Interviewer: How does a small helical binder fit a site where oily side chains lie among charged ones? The target is an SXP/RAL-2 family protein from Ancylostoma, with an Ani s 5-like cation-binding domain.

Target sequence: MFLLLLYTAIVGVAICRPQMGTHMNASFPSGELSEEELQEYCSFMKIIRDTAMTKDQKLEKVRAMLANESAEETKEALEQTQLAIDLNDFLMDQAKNASPKVKEAIFKIYDLLCDATFLKKTPEQKVAEIEAVVNNLNDSEKKELEQLDEVSKKKAKELGIELPSQITKKRR

Starting minibinder: SKEFEEFLRKNDERAEEIEEAKKNNKDSEEFRRLKIEYLQFWDEESGPFRKKYKIFFFIFYFLLPFLLF

Modelled complex:
């Protein structure tokens, strides 16, 4: 949650783009992503999660995806990409050190989030599938998952991630 | 932009509601309903911003599990 709100505040700093927001964007009520958006998302995630690439190699591939952006927009996107790489490495390390059933649950949830079929599902279907994964855990395992969530929030604060309410109130 | 700032304000309000419901009772129908409504809000309102802020929205989808636990 806090990581999501921090990224929202970071995007707010990229005000240099005019508000050319399009009313034509077909955000369907069921939450469908366009085929183009799915392809771009899957390409980005393949890069971030690739264990055979160095960080510099990942950044260079993302730079190639941004060839049509300004130098300033590219700089901001690569800074965000660096954070995504570091966060992915941290989260994967947390998952590898978890108990077998909790590890399985975490990897299954992240596999869903990289699955185009899942990404096309409705909000109700997405929530139900994630809840089903968590509900296969016993009470002790659910508590372990909650503790991993808390560790992840603490790591985000250590990386300098601010609570969105503080950032929002200080905007000028 | 004013439109993006309003989107962020709504996002912050919904995130606070979800965290409060989770603290009160994470097995509640209210917590589940708020999660579904949050994803619906993104589906319905994020579209104008997804093309401008592609990497940000990619990272958002990567971080989604922290909201849904």
């Amino acid at each position: 949650m806090f990581l999501l709100l921090l990224y929202t505040a970071i995007v707010g700093v990229a005000i240099c783009r005019p508000q050319m927001g399009t009313h034509m964007n077909a955000s369907f009520p069921s939450g469908e992503l366009s085929e183009e958006e799915l392809q771009e998302y899957c390409s980005f995630m393949k890069i971030i999660r690739d264990t055979a690439m160095t960080k510099d190699q990942k950044l260079e591939k993302v730079r190639a995806m941004l060839a049509n952006e300004s130098a300033e927009e590219t700089k901001e996107a690569l800074e965000q990409t660096q954070l995504a790489i570091d966060l992915n490495d941290f989260l994967m390390d947390q998952a590898k050190n978890a108990s077998p059933k909790v590890k399985e649950a975490i990897f299954k949830i992240y596999d869903l989030l990289c699955d185009a079929t899942f990404l096309k599902k409705t909000p109700e279907q997405k929530v139900a599938e994630i809840e089903a994964v968590v509900n296969n855990l016993n009470d002790s395992e659910k508590k372990e998952l909650e503790q991993l969530d808390e560790v992840s929030k603490k790591k985000a604060k250590e990386l300098g991630i601010e609570l969105p309410s503080q950032i929002t109130k200080k905007r000028r | 932009s004013k439109e993006f700032e309003e989107f962020l304000r709504k996002n912050d309000e919904r995130a606070e509601e979800i965290e409060e419901a989770k603290k009160n009772n994470k097995d509640s129908e209210e917590f589940r309903r708020l999660k579904i409504e949050y994803l619906q809000f993104w589906d319905e309102e994020s579209g104008p911003f997804r093309k401008k802020y592609k990497i940000f929205f990619f990272i958002f989808y990567f971080l989604l599990p922290f909201l849904l636990f």

Designer: It must cover the oily surface while giving nearby charges suitable partners. All structures and binding effects here are predictions; no binder has been made or tested. The residues being changed are the binder's, and the partners they touch are the target's.

Interviewer: The first round changes Glu5 to Ser and Leu8 to Val. Glu5 pairs with Arg171, while Leu8 has no steady partner.

Designer: Predicted binding is essentially unchanged, so the parent sequence, our best so far, stays. Val8 meets Tyr7 and Val11. The lost salt bridge may be dispensable, or offset by that packing.

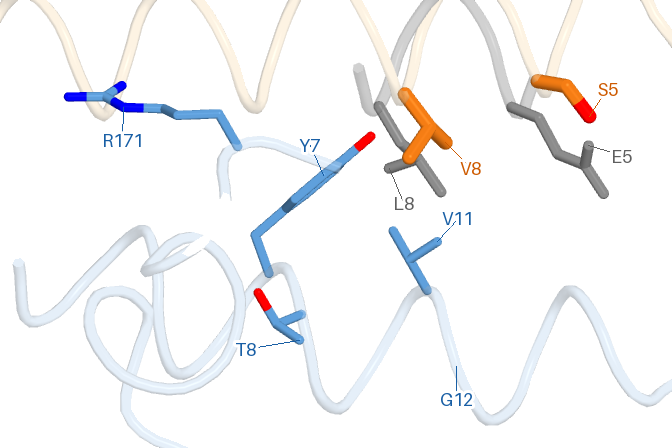
Leu8 to Val and Glu5 to Ser near Tyr7, Val11 and Arg171, with old side chains gray, new ones orange and target residues blue. Dashes in these pictures mark polar contacts in a single prediction; the text follows the consensus of the predictions, so the two can differ.

Interviewer: What about Lys54 to Arg and Phe58 to Met? Lys54 pairs with Glu40; Phe58 lies against Glu40, Tyr41 and Phe44.

Designer: Predicted binding is greatly improved, and this becomes the parent sequence. Arg54 bridges Glu40 and Glu69, while Met58 adds Met65 to its neighbors. Arginine's broad charged tip and methionine's flexibility may both help.

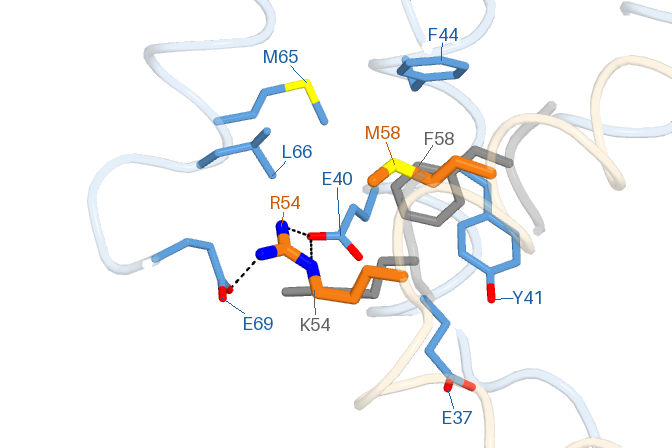
Phe58 to Met and Lys54 to Arg near Glu40, Phe44, Met65 and Glu69.

Interviewer: Next come Leu8 to Arg, Pro48 to Met and Leu67 to Val. Leu8 now touches Tyr7, Val11 and Ile15; Pro48 touches Ser30, and Leu67 touches Leu3.

Designer: Predicted binding is greatly reduced. Arg8 keeps only Tyr7, Met48 grazes Met24, and Val67 moves to Pro164. A charge probably suits that oily patch poorly.

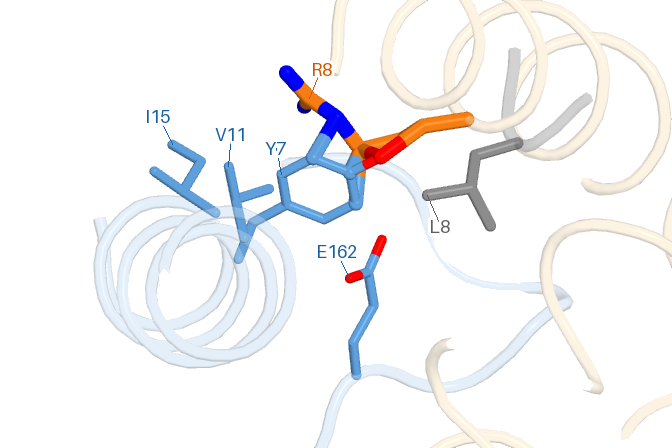
Leu8 to Arg near Tyr7, Val11 and Ile15.

Interviewer: And Leu39 to Tyr with Lys51 to Leu? Leu39 rests on Pro123 and Lys126, and Lys51 brushes Phe28.

Designer: Again, predicted binding is greatly reduced. Tyr39 adds Val127, Leu51 finds Met20, and the binder repositions. These contacts don't explain the loss.

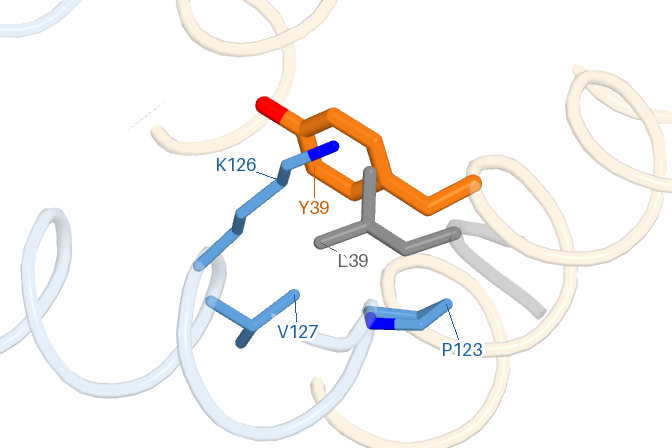
Leu39 to Tyr beside Pro123, Lys126 and Val127.

Interviewer: Take Ala15 to Arg and Phe62 to Trp. Ala15 touches Leu4; Phe62 sits among Ile48, Arg49, Asn88 and Tyr110.

Designer: That leaves predicted binding reduced. Arg15 meets Leu3. Trp62 keeps Asn88 but swaps its other partners for Met45, Ala84 and Leu91, losing a backbone hydrogen bond to Tyr110. The larger ring may not seat the same way.

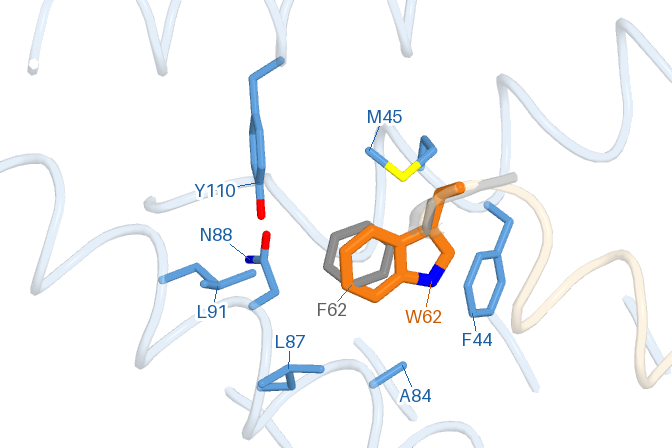
Phe62 to Trp among Met45, Ala84, Asn88 and Tyr110.

Interviewer: Suppose we change Phe4 to Ile, Lys35 to Glu and Phe66 to Ile. Phe4 has no steady partner, Lys35 touches Val127 and pairs with Glu131, and Phe66 contacts Phe2 and Leu91.

Designer: Predicted binding is sharply reduced. Ile4 skims Thr168, and Ile66 meets Leu87, Leu91 and Tyr110. Glu35 puts a negative charge beside Glu131, so repulsion is a likely contributor.

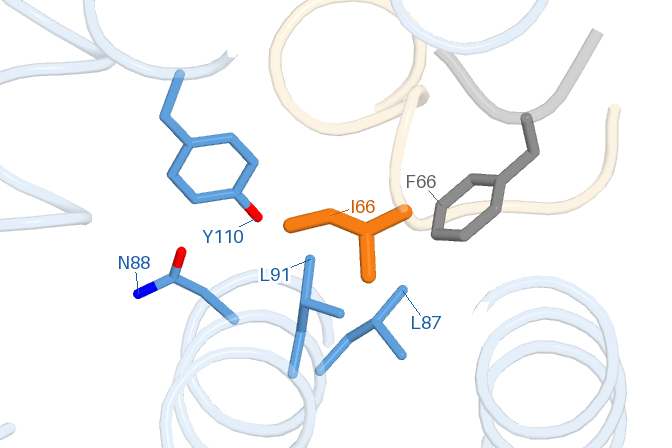
Phe66 to Ile near Leu87, Leu91 and Tyr110, with the old binder overlaid on the new pose.

Interviewer: How about Arg9 to Glu, Ile55 to Phe and Phe60 to Gln? Arg9 lacks a steady partner, Ile55 touches Phe44 and Ala77, and Phe60 touches Tyr7.

Designer: Predicted binding is improved, and all three enter the parent sequence. Phe55 also reaches Val62, Met65 and Leu66, plausibly filling a hydrophobic hollow. Gln60 hydrogen-bonds to the Glu162 backbone, and Glu9 grazes Thr168. The binder's first helix settles against the target's tail, so the credit can't be divided.

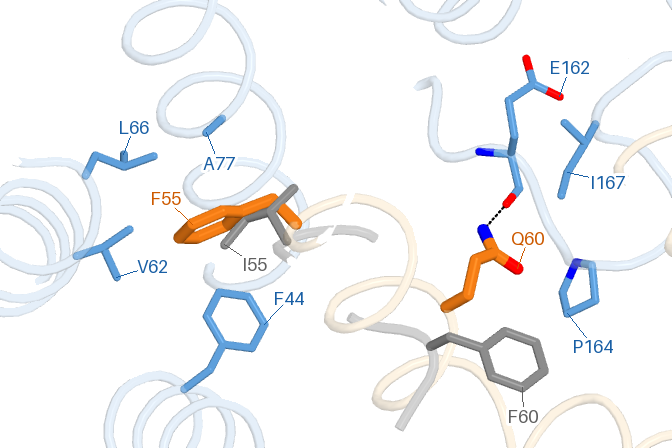
Ile55 to Phe and Phe60 to Gln near Phe44, Val62, Leu66 and Glu162.

Interviewer: Now Lys26 to Ser, Met58 to Phe and Gln60 to Tyr. Lys26 pairs with Glu146, Met58 touches Glu40, Tyr41, Phe44 and Met65, and Gln60 has that backbone bond.

Designer: Here predicted binding is greatly reduced. Tyr60 retains the bond and adds packing, but Ser26 loses the salt bridge and Phe58 keeps only Phe44. A rigid ring may fit there less well than methionine.

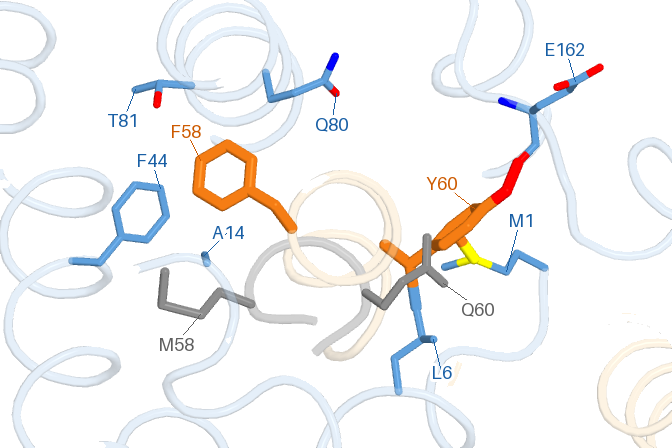
Met58 to Phe and Gln60 to Tyr near Phe44 and Glu162.

Interviewer: What follows from Gln40 to Arg, Asp43 to Glu and Tyr53 to Asn? Gln40 touches Pro123 and hydrogen-bonds to Glu124, Asp43 meets Gly31, and Tyr53 has no steady contact.

Designer: Predicted binding is about the same, so the parent sequence stays. Arg40 forms a salt bridge with Glu124, Glu43 adds Pro123, and Asn53 remains free. Trading a hydrogen bond for an ion pair may gain little if water competes.

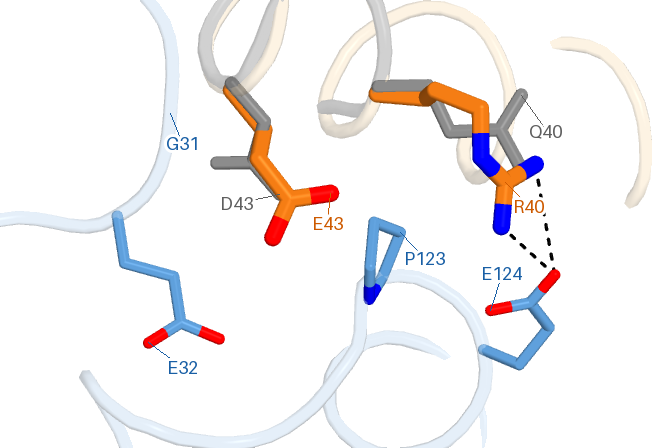
Asp43 to Glu and Gln40 to Arg beside Gly31, Pro123 and Glu124.

Interviewer: Consider Ser1 to Asp, Ile36 to Met and Phe62 to Gln. Ser1 is free, Ile36 touches Pro123, Glu124 and Val127, and Phe62 now nestles among Met45, Ile48, Ala84, Leu87, Asn88 and Tyr110.

Designer: These give reduced predicted binding. Asp1 stays free, Met36 loses Pro123, and Gln62 holds only Ala84. A polar amide probably leaves this largely oily pocket underfilled.

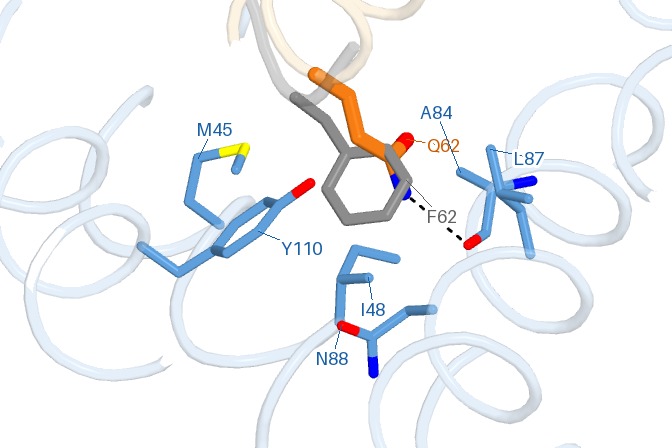
Phe62 to Gln among Met45, Ile48, Ala84 and Tyr110.

Interviewer: Then Ile36 to Leu, Arg54 to Lys and Gln60 to Met? Ile36 and Gln60 sit as before; Arg54 bridges Glu40 and Glu69 and hydrogen-bonds to the Met65 backbone.

Designer: Predicted binding is strongly reduced. Leu36 keeps the same neighbors, but Lys54 holds only Glu40, and Met60 exchanges its hydrogen bond for contact with Leu3. The missing polar links are the likely cost.

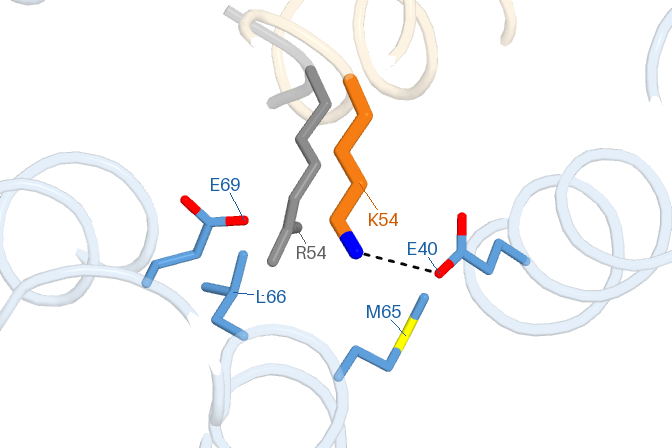
Arg54 to Lys near Glu40, Met65 and Glu69.

Interviewer: Another round combines Asn11 to Tyr, Arg54 to Lys and Leu63 to Ala. Asn11 brushes Pro164 and Ile167, Arg54 has those same links, and Leu63 touches Ile161.

Designer: Predicted binding is reduced. Tyr11 lies more firmly against its neighbors, while Ala63 only grazes Leu163. Lys54 again drops Glu69 and Met65, suggesting lysine cannot match arginine's reach.

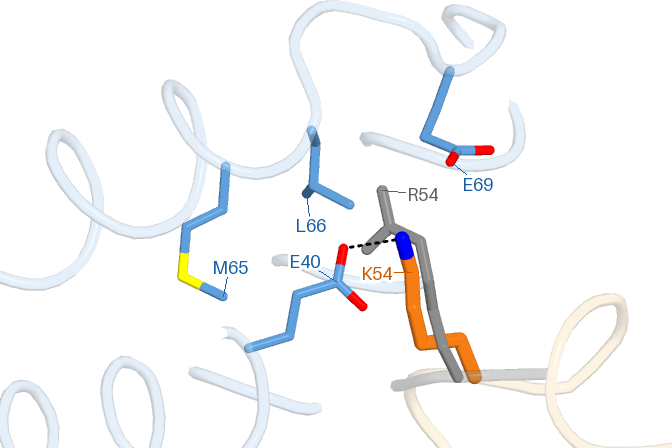
Arg54 to Lys beside Glu40, Leu66 and Glu69.

Interviewer: What of Leu8 to Ser, Arg54 to Asn and Pro65 to Val? Leu8 now touches Ile167, Arg54 spans its glutamates, and Pro65 meets Ile109, Tyr110 and Leu113.

Designer: The result is greatly reduced predicted binding. Ser8 loses contact, Val65 keeps only Leu113, and Asn54 just brushes Glu37 and Glu40. Short, neutral asparagine cannot make salt bridges, which probably compounds the lost packing.

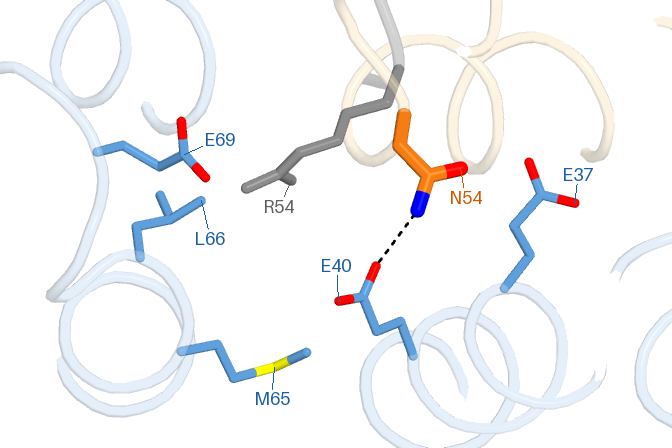
Arg54 to Asn near Glu37, Glu40 and Glu69.

Interviewer: And Lys26 to Ser with Phe41 to Ile? Lys26 pairs with Glu146, and Phe41 has no steady target contact.

Designer: Predicted binding is reduced. Ser26 scarcely reaches Glu146, and Ile41 remains out of contact. The lost salt bridge may matter, though position 41 could affect the binder's own fold.

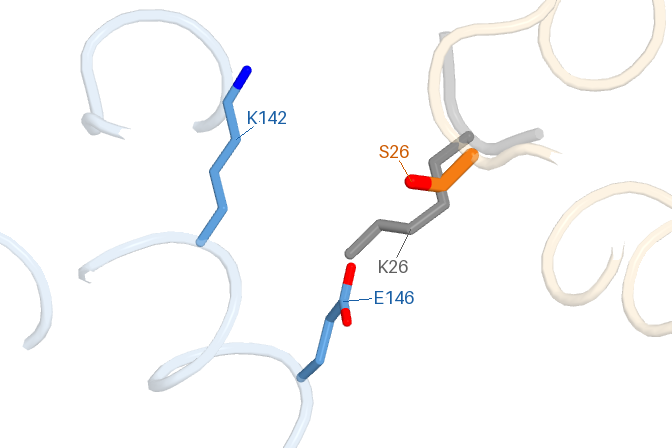
Lys26 to Ser near Lys142 and Glu146.

Interviewer: Now take Glu9 to Asp, Phe56 to Trp and Tyr61 to Lys. Glu9 grazes Thr168, Phe56 touches Tyr7 and Ile167, and Tyr61 contacts Tyr41, Met45, Leu113 and Leu119.

Designer: Predicted binding is much reduced. Asp9 and Trp56 have no steady partners, and Lys61 keeps only Tyr41. Lysine likely cannot replace tyrosine's broad packing and its hydrogen bond to the Leu113 backbone.

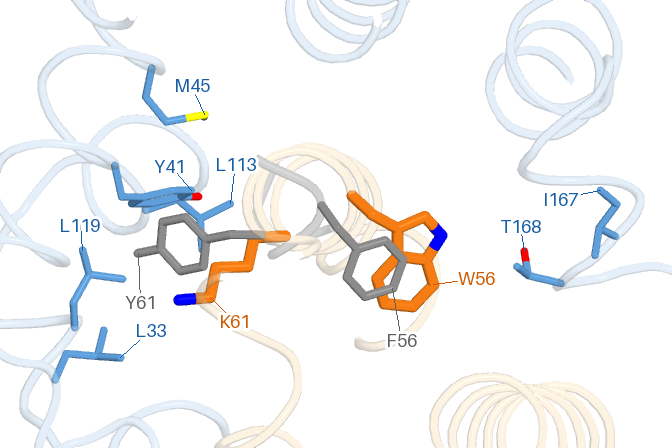
Tyr61 to Lys and Phe56 to Trp near Tyr41, Met45, Leu113 and Ile167.

Interviewer: What about Phe56 to Trp with Met58 to Arg? Phe56 sits as before, and Met58 lies against Glu40, Tyr41, Phe44 and Met65.

Designer: Predicted binding is greatly reduced. Trp56 moves to Thr8 and Val11. Arg58 loses Met65 and pairs with Glu40, while the binder's Arg54 loses that salt bridge, so the arginines may compete.

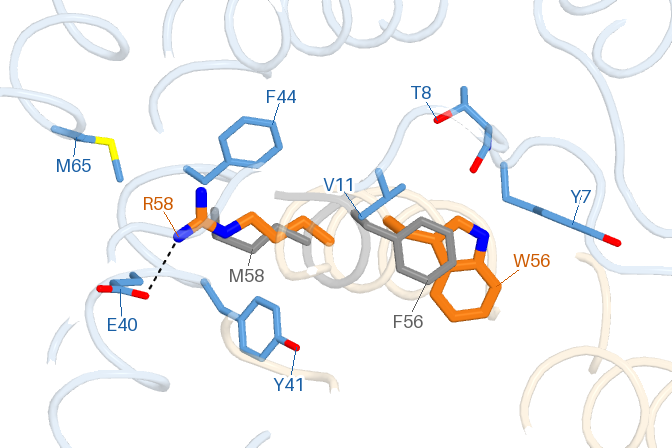
Met58 to Arg and Phe56 to Trp near Thr8, Val11, Glu40 and Met65.

Interviewer: Which design is best overall?

Designer: The parent sequence carrying Glu9, Arg54, Phe55, Met58 and Gln60. Its modelled interface is confident, and its predicted binding is greatly improved over the start.

Final sequence: SKEFEEFLEKNDERAEEIEEAKKNNKDSEEFRRLKIEYLQFWDEESGPFRKKYRFFFMIQYFLLPFLLF

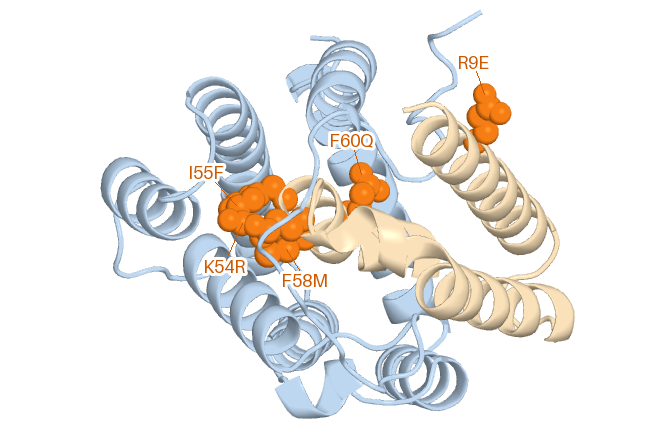
The final complex, with the target pale blue, the binder pale orange and side chains that differ from the start as orange spheres.

Interviewer: So what does this target want?

Designer: Every round combines changes, so individual preferences are inferences. The predictions favor a largely hydrophobic third binder helix: Phe55 and flexible Met58 around the target's Phe44 and Met65, Tyr61 against Leu113, and Phe62 in the pocket by Ile48 and Tyr110. Around that core they favor polar anchors: Arg54 spanning Glu40 and Glu69, Gln60 at the Glu162 backbone, Lys26 at Glu146 and Lys35 at Glu131. They argue against shorter side chains at binder position 54, tryptophan at 56 or 62, charged or small polar replacements in the core, and an acid facing the target's Glu131.